The target was a chemoreceptor zinc-binding domain-containing protein from Pseudomonadota, possibly one domain of a longer chain. Domains of this family bind zinc and occur in bacterial chemoreceptors.

Target sequence: MEVDTVALFDFFRNLSFFRGRNTDGIVADDLDFEKWAKAHSDWRGRLIAYISGTGSETLNEQVVCRDDRCALGQWIYDHGGRYYGDLPVFQQLKGHHADFHVSAGIVVTLFKKAGPKAAKKALHEEFDLNSMRVIRGLDALEKQVKG

The site lay mostly on target helices. Near the start of the chain it was rich in greasy and aromatic residues: Leu8, Phe9, Phe11, Phe12, Phe17 and Phe18, with Arg13 among them. A second greasy stretch held Val102, Ile106, Thr109 and Leu110. Charge surrounded both, positive at Lys94, Lys112 and Lys113, negative at Glu61, Asp67 and Asp99.

The binder was a 94-residue minibinder of strands and helices. Its third and fourth strands, and the loop between them, supplied many of the contacts.

Starting binder sequence: MSKELIEYAKKEFEKVLKKLGEKKYEIETEDNTLLAAVLIKENNVEKIPKVLKELKKVARKIRKKAKGKADVRFYLYFFEEEDFVFIVLVLKFN

The predicted pose of the binder on its target:
């Protein structure tokens, strides 16, 4: 069955991470690496509860995949990118964070389309790796910015 | 310069999709932006991690050629009653 991609492309072309930045955002001295790390570490528990049926949360893979909706992502695409974009550790964190979100989306997608066994495999493989990389990337950036 | 990079990117993504045997895709280029949608049938969704891994290899190659001045993001998109999933790729040169 052919699917019209015109509307699909219009939606993705206009995602906020490609538009300008909000200059009224958080200043550099509001860097809260601990809160960012906790928020991303908590995702594992949310995904486990979702794929095991022990929680009431519904997850939308289209939202979960986006790396620009969470606090860290908003910072990356605004003040973080403006102030620290030339740092290699910042660019590494940005990439790992994007990979984190898409790997979470894969878990949700596989749960919905293939069931909990496939979802659990994706959780333990790509998601756990990317989660660790985000946590280490936050630590590395914090040391360079505060050191 | 970005017009040449976008055409290069389109050709590289088409090449890897053909290598993977993925025949149902669309790629659109406009200004400094490339958008792609790859249709994965529901009975093949367990291939999504591999398809994404190969697309990411191409994306890294393109970012290197752009000297890091490109943003690439991947998404999953579907309606639950449909028997397919889209892998969506957005690439923007800065």
């Amino acid at each position: 069955m052919e699917v019209d991609t015109v509307a699909l492309f219009d939606f993705f072309r206009n995602l906020s991470f490609f538009r300008g930045r909000n200059t009224d955002g958080i200043v550099a001295d509001d860097l809260d690496f601990e809160k960012w790390a906790k928020a991303h570490s908590d995702w594992r528990g949310r995904l486990i509860a979702y794929i095991s049926g022990t929680g009431s949360e519904t997850l939308n893979e289209q939202v979960v995949c986006r790396d620009d909706r969470c606090a860290l992502g908003q910072w990356i695409y605004d003040h973080g990118g403006r102030y620290y974009g030339d740092l290699p550790v910042f660019q590494q964190l940005k990439g790992h964070h994007a990979d984190f979100h898409v790997s979470a989306g894969i878990v949700v997608t596989l749960f919905k389309k293939a069931g909990p066994k496939a979802a659990k495999k994706a959780l333990h493989e790509e998601f756990d790796l990317n989660s660790m990389r985000v946590i280490r990337g936050l630590d590395a950036l914090e040391k360079q910015v505060k050191g | 310069m970005s017009k040449e990079l976008i055409e290069y990117a389109k050709k590289e993504f088409e090449k890897v999709l053909k290598k993977l045997g993925e025949k149902k895709y669309e790629i659109e280029t406009e200004d400094n932006t490339l958008l792609a949608a790859v249709l994965i049938k529901e009975n093949n969704v367990e291939k999504i991690p591999k398809v994404l891994k190969e697309l990411k290899k191409v994306a890294r190659k393109i970012r290197k050629k752009a000297k890091g001045k490109a943003d690439v993001r991947f998404y999953l998109y579907f309606f639950e009653e449909e028997d397919f999933v889209f892998i969506v790729l957005v690439l923007k040169f800065n």

Structures and outcomes alike were computed: each verdict on binding came from how well the interface scored in a predicted structure, and nothing was measured. Each design below was compared with the template, meaning the best design so far.

## Design 1: p.Ala37Leu and p.Tyr75Leu

These two replacements, on binder strands 2 and 3, gave a plain predicted loss, and the template stayed as it was. The template's Ala37 touched target Phe9; Leu37 reached Leu8 and Phe12 as well. Tyr75 had packed against Phe12, Leu15 and Arg66, while Leu75 kept Phe12 and Arg66, lost Leu15 and gained Phe17 and Cys65. Elsewhere, binder Tyr77 and Val88 both lost Leu8. The larger side chain at 37 may have crowded these neighbors, though the design did not separate the two replacements.

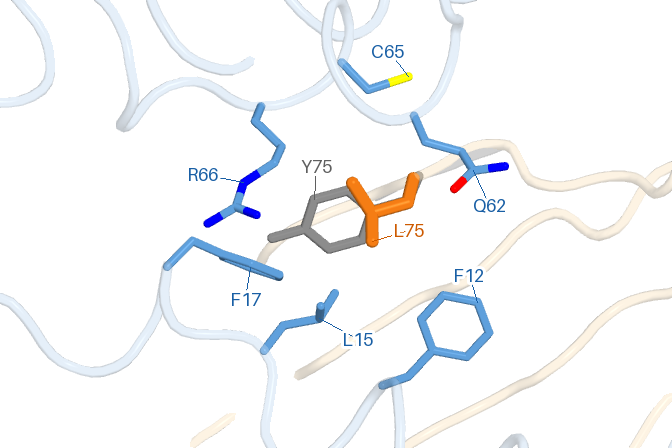
Close-up of p.Tyr75Leu, with the old side chain in gray, the new one in orange and target residues including Phe12, Leu15 and Arg66 in blue. Each close-up shows one of several predicted models, with close polar atoms joined by dashes; the text follows the consensus of the predictions, so the two can differ.

## Design 2: p.Glu80Pro and p.Lys92Arg

With proline in the loop after strand 3 and arginine on strand 4, the design was far inferior by the score. It was not carried forward. Glu80 had formed a salt bridge with target Lys112 and a backbone hydrogen bond to Lys113; Pro80 kept only a marginal contact with Lys113. At 92 the positive charge remained, but the side chain's hydrogen bond moved from the backbone of Phe18 to that of Arg13, and its packing from Phe18 to Phe17. Losing the acid beside Lys112 probably hurt, although the share due to each replacement is unknown.

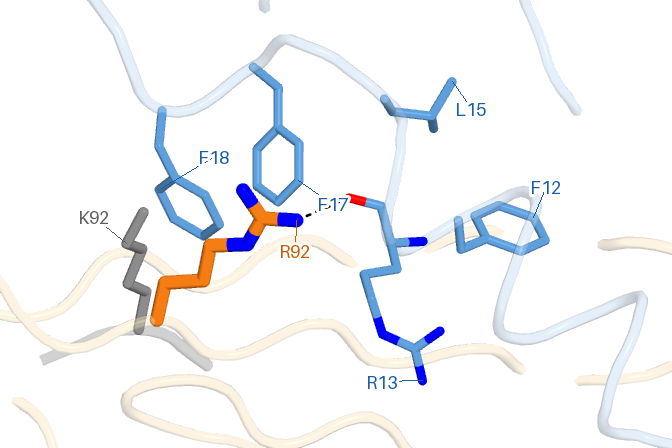
Close-up of p.Lys92Arg, with target residues Arg13, Phe17 and Phe18.

## Design 3: p.Ala36Gly and p.Leu76Phe

This pair was predicted to bind much more weakly, so the template was kept. Ala36, on strand 2, had made only slight contact with target Phe9. Leu76, on strand 3, sat against Cys65, Gly105 and Ile106. The model could not place the new binder reliably, so no new contacts can be described. Phenylalanine is bulkier than leucine and may not have fitted the space at 76, but the glycine could also have contributed.

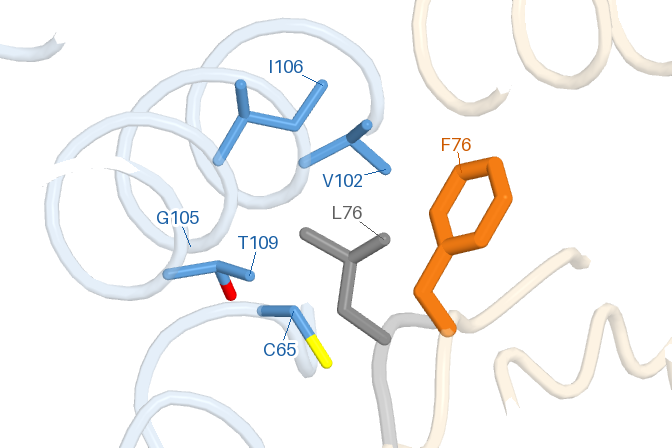
Close-up of p.Leu76Phe, with target residues Cys65, Gly105 and Ile106.

## Design 4: p.Leu35Ile and p.Glu46Tyr

Isoleucine on strand 2 and tyrosine on helix 2 made the design inferior by the score, by a plain margin, and neither was retained. Ile35 packed on the same target residues as Leu35: Phe9, Phe12 and Arg13. Tyr46 gave up Glu46's contact with Ala118 for a faint one with Leu110. Binder Arg73 also lost its salt bridge with Asp67 and its hydrogen bond to Tyr77. That lost charge pairing may explain much of the result, but the contacts do not show which replacement disturbed it.

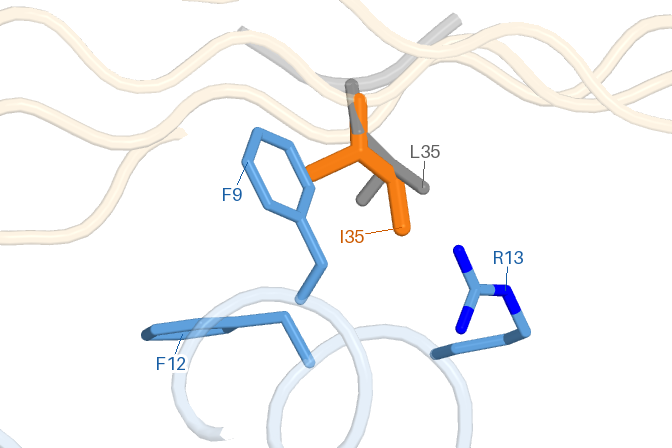
Close-up of p.Leu35Ile, with target residues Phe9, Phe12 and Arg13.

## Design 5: p.Glu42Leu and p.Asp71Asn

Together these replacements brought a large predicted loss, and the earlier template remained in use. In it, Glu42 lay in a loop and paired with target Lys113, while Asp71 on strand 3 paired with Lys94. The new complex had no dependable pose to compare. Both replacements removed a negative charge facing a lysine, which is a likely reason for the drop, without showing which mattered more.

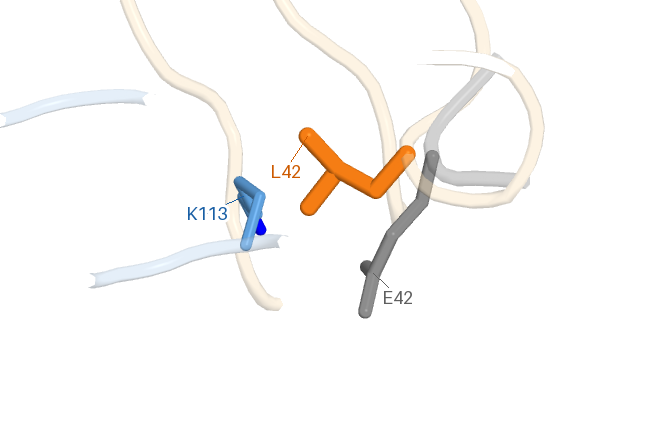
Close-up of p.Glu42Leu near target Lys113, with the variant laid onto the earlier design's pose.

## Design 6: p.Val45Phe and p.Glu82Asp

Phenylalanine on helix 2, combined with aspartate in the loop, was predicted to bind far more weakly. The template did not change. Val45 had packed on target Leu110 and Lys113; Phe45 kept only Lys113. Asp82 preserved the backbone hydrogen bond to Lys113 seen with Glu82. Binder Pro49 gained Leu110, and Lys56 gained Val102, yet Glu42 lost both its packing and its salt bridge with Lys113. The bulk of Phe45 may have displaced Glu42, though this is only an inference.

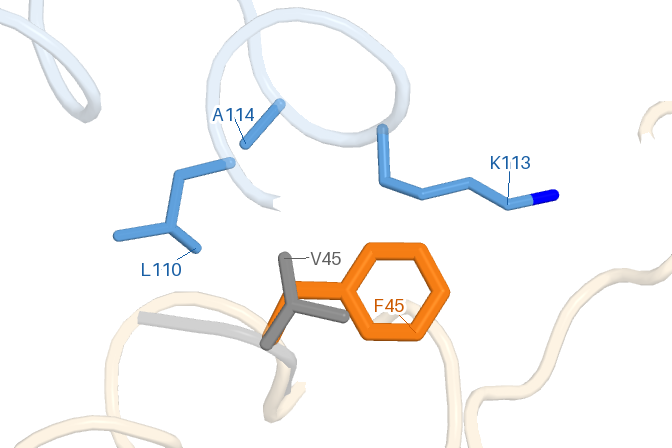
Close-up of p.Val45Phe, with target residues Leu110, Lys113 and Ala114.

## Design 7: p.Val45Ala and p.Phe78Ile

Here the score fell by a wide margin, and the design was set aside. Phe78, in the loop after strand 3, had packed on target Glu61, Thr109, Lys112 and Lys113, with a backbone hydrogen bond to Gln62. Val45 had touched Leu110 and Lys113. The predicted placement of the new binder was too uncertain to read. Isoleucine has no aromatic ring to cover so broad a patch, a plausible cause, but the smaller Ala45 arrived at the same time.

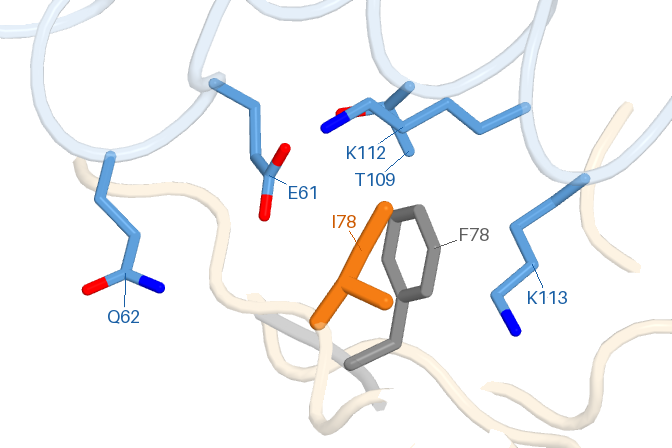
Close-up of p.Phe78Ile, with target residues Glu61, Gln62, Thr109, Lys112 and Lys113.

## Design 8: p.Tyr25Pro and p.Leu76Ile

This design gave a plain predicted gain, and both replacements entered the template. Residue 25, in a binder loop, had no steady contact with the target before or after. At 76, isoleucine kept Gly105 and Ile106, lost Cys65 and gained Thr109, while binder Asp71 newly packed on Phe17. Isoleucine kept the position greasy at a similar size, which probably suited this pocket. Whether Pro25 helped cannot be told from the contacts.

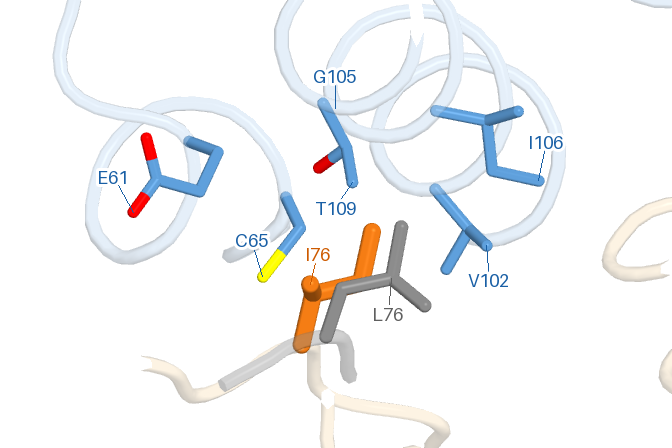
Close-up of p.Leu76Ile, with target residues Cys65, Gly105, Ile106 and Thr109.

## Design 9: p.Leu52Ala and p.Arg73Lys

Against the new template, this pair was far inferior by the score and was dropped. Leu52, on helix 2, made only light contact with target Val102 and Ile106. Arg73, on strand 3, did more: it packed on Phe17 and Ala98, formed a salt bridge with Asp67 and hydrogen-bonded to Tyr77, despite lying near the like charge of Lys94. No reliable pose was obtained for the variant. Lysine keeps the charge but is a different shape from arginine and may not have replaced all those contacts; the loss of bulk at 52 remains a possible cause too.

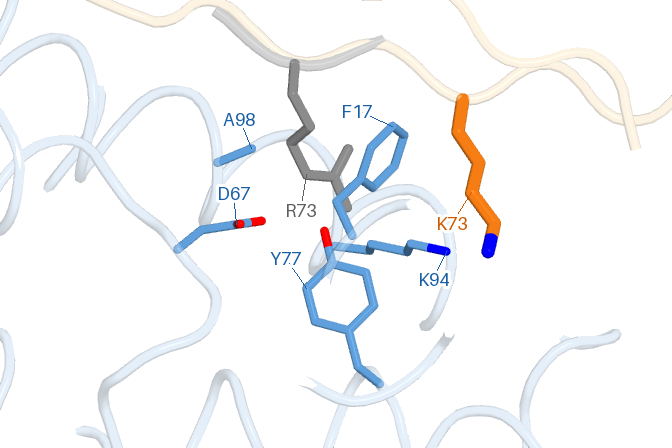
Close-up of p.Arg73Lys near target Phe17, Asp67, Tyr77, Lys94 and Ala98, with the variant laid onto the earlier design's pose.

## Design 10: p.Glu46Asn and p.Val72Leu

Asparagine on helix 2 and leucine on strand 3 were predicted to bind more weakly, by a plain margin, leaving the template unaltered. Glu46 had packed on target Ala118, whereas Asn46 only grazed Leu110. Residue 72 had no steady target contact in either form. Binder Arg63 gained a hydrogen bond to Gln91, but Asp71 lost Phe17. Asparagine's shorter side chain may account for the lost reach to Ala118; the contacts do not fully explain the result.

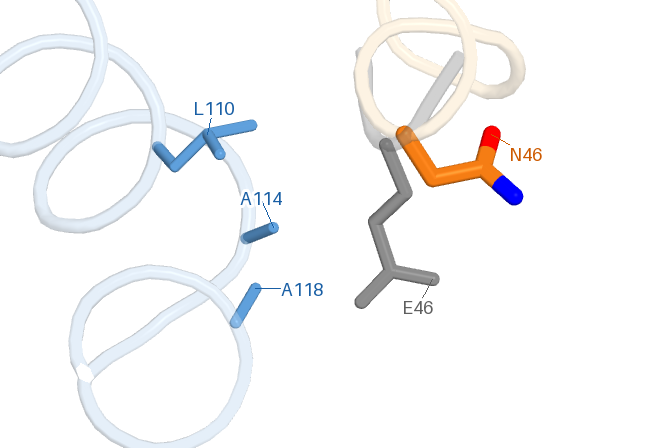
Close-up of p.Glu46Asn, with target residues Leu110, Ala114 and Ala118.

## Design 11: p.Glu28Gln and p.Phe74Leu

A large predicted loss followed these replacements, and the template stood. Glu28, on strand 1, had packed on target Phe9 and formed a salt bridge with Arg13. Phe74, on strand 3, had packed on Val102. The variant's position on the target was not predicted with confidence. Glutamine is close to glutamate in size but uncharged, so losing the pairing with Arg13 is a reasonable explanation, with the loss of an aromatic ring at 74 as a possible second.

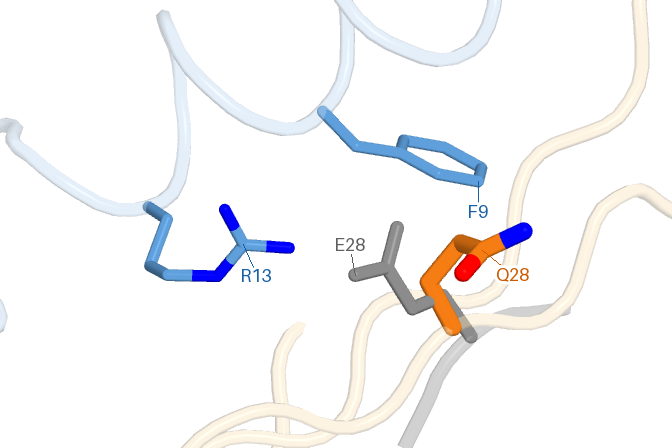
Close-up of p.Glu28Gln near target Phe9 and Arg13, with the variant laid onto the earlier design's pose.

## Design 12: p.Val45Ala and p.Asp71Glu

The pair was superior by the score, a plain gain, and became part of the template. Ala45 kept the contact with target Lys113 but lost Leu110, which binder Pro49 now touched. Glu71 preserved both the packing on Phe17 and the salt bridge with Lys94. Binder Leu35 exchanged Phe12 and Arg13 for Phe18, and Tyr77 gained Phe11. Keeping an acid opposite Lys94 fits the result, but the gain cannot be divided between the two replacements.

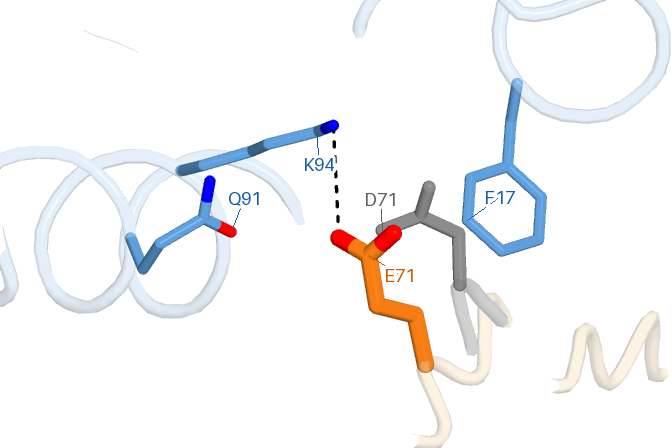
Close-up of p.Asp71Glu, with target residues Phe17, Gln91 and Lys94.

## Design 13: p.Arg73Ala and p.Ile76Arg

By prediction this design bound far more weakly, and it was not adopted. The template's Arg73 still held its salt bridge with target Asp67, its hydrogen bond to Tyr77 and its packing on Phe17 and Ala98. Ile76 packed on Ile106 and Thr109. The variant yielded no trustworthy pose. The swap took a charge away from Asp67 and put one into a greasy spot, and either change could have been costly.

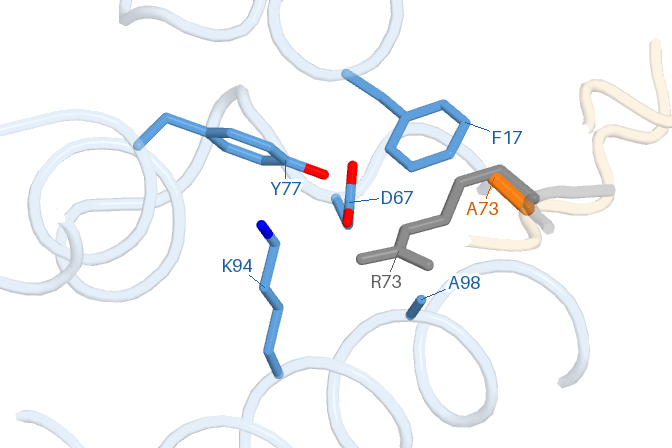
Close-up of p.Arg73Ala near target Phe17, Asp67, Tyr77, Lys94 and Ala98, with the variant laid onto the earlier design's pose.

## Design 14: p.Ala36Met and p.Glu80Ile

These replacements led to a large drop in the score, so the template was retained. Ala36 had just reached target Phe9. Glu80 had its salt bridge with Lys112 and backbone hydrogen bond to Lys113, though it also sat near the like charge of Glu61. The new pose was too doubtful to interpret. Isoleucine cannot pair with Lys112, a likely part of the problem, while the much larger Met36 may also have interfered.

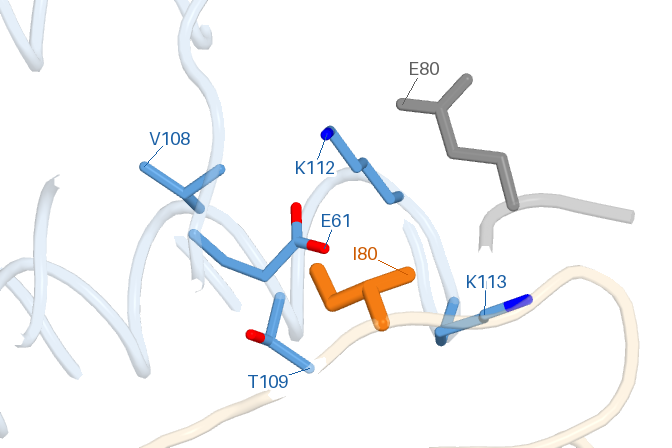
Close-up of p.Glu80Ile near target Glu61, Thr109, Lys112 and Lys113, with the variant laid onto the earlier design's pose.

## Design 15: p.Leu39Gln and p.Val88Ala

The design was much inferior by the score, and the template was left unchanged. Leu39, on strand 2, had packed on target Met1; Gln39 had no steady contact. On strand 4, Val88 had covered Leu8, Phe9 and Phe12, of which Ala88 kept only Phe12. Several neighbors shifted, with Leu35 regaining Phe12 while Ala37 lost Phe9. Less greasy surface against the target's Phe-rich helix probably weakened the predicted interface.

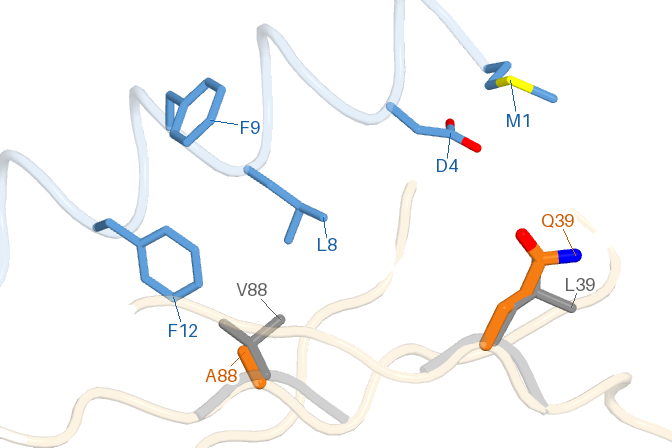
Close-up of p.Val88Ala and p.Leu39Gln, with target residues Met1, Leu8, Phe9 and Phe12.

## The best design

The best design carried p.Tyr25Pro, p.Val45Ala, p.Asp71Glu and p.Leu76Ile, and was superior to the starting binder by the score. Its predicted interface was confident, but whether it binds is unknown.

Final binder sequence: MSKELIEYAKKEFEKVLKKLGEKKPEIETEDNTLLAAVLIKENNAEKIPKVLKELKKVARKIRKKAKGKAEVRFYIYFFEEEDFVFIVLVLKFN

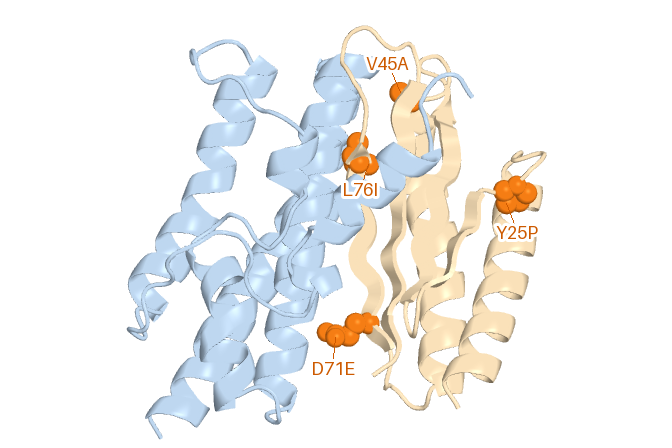
The whole final complex, with the target in pale blue, the binder in pale orange and the side chains that differ from the start as orange spheres.

## What this target wants from a binder

The predictions favored a greasy binder face against the target's Phe-rich helix, edged with well-placed charge. Val88 and Leu39 appeared to support that face, and thinning both at once went badly. Tyr75 and Phe78 were best left aromatic, though each was tested only alongside another replacement. Position 76 favored a mid-sized greasy side chain: isoleucine was in a winning pair, while phenylalanine and arginine were in losing ones.

Acids suited the places facing target lysines and Arg13: Glu80 by Lys112, Glu42 by Lys113, Glu28 by Arg13, and residue 71 by Lys94. At 71, glutamate came with a gain and uncharged asparagine with a loss. Arg73, beside Asp67 and Tyr77, was best kept as arginine, since designs with lysine or alanine there both fell far behind. Glu46 was also best kept, as both tyrosine and asparagine gave up Ala118.

At 45, alanine appeared in both a losing and a winning pair, so it seems tolerable in the right setting; phenylalanine came only with a loss. The things to avoid are uncharged side chains opposite the target's charged residues, charge in the pocket near Ile106, and added bulk at tight positions such as 36. Because every design combined two replacements, these remain leanings to test one at a time.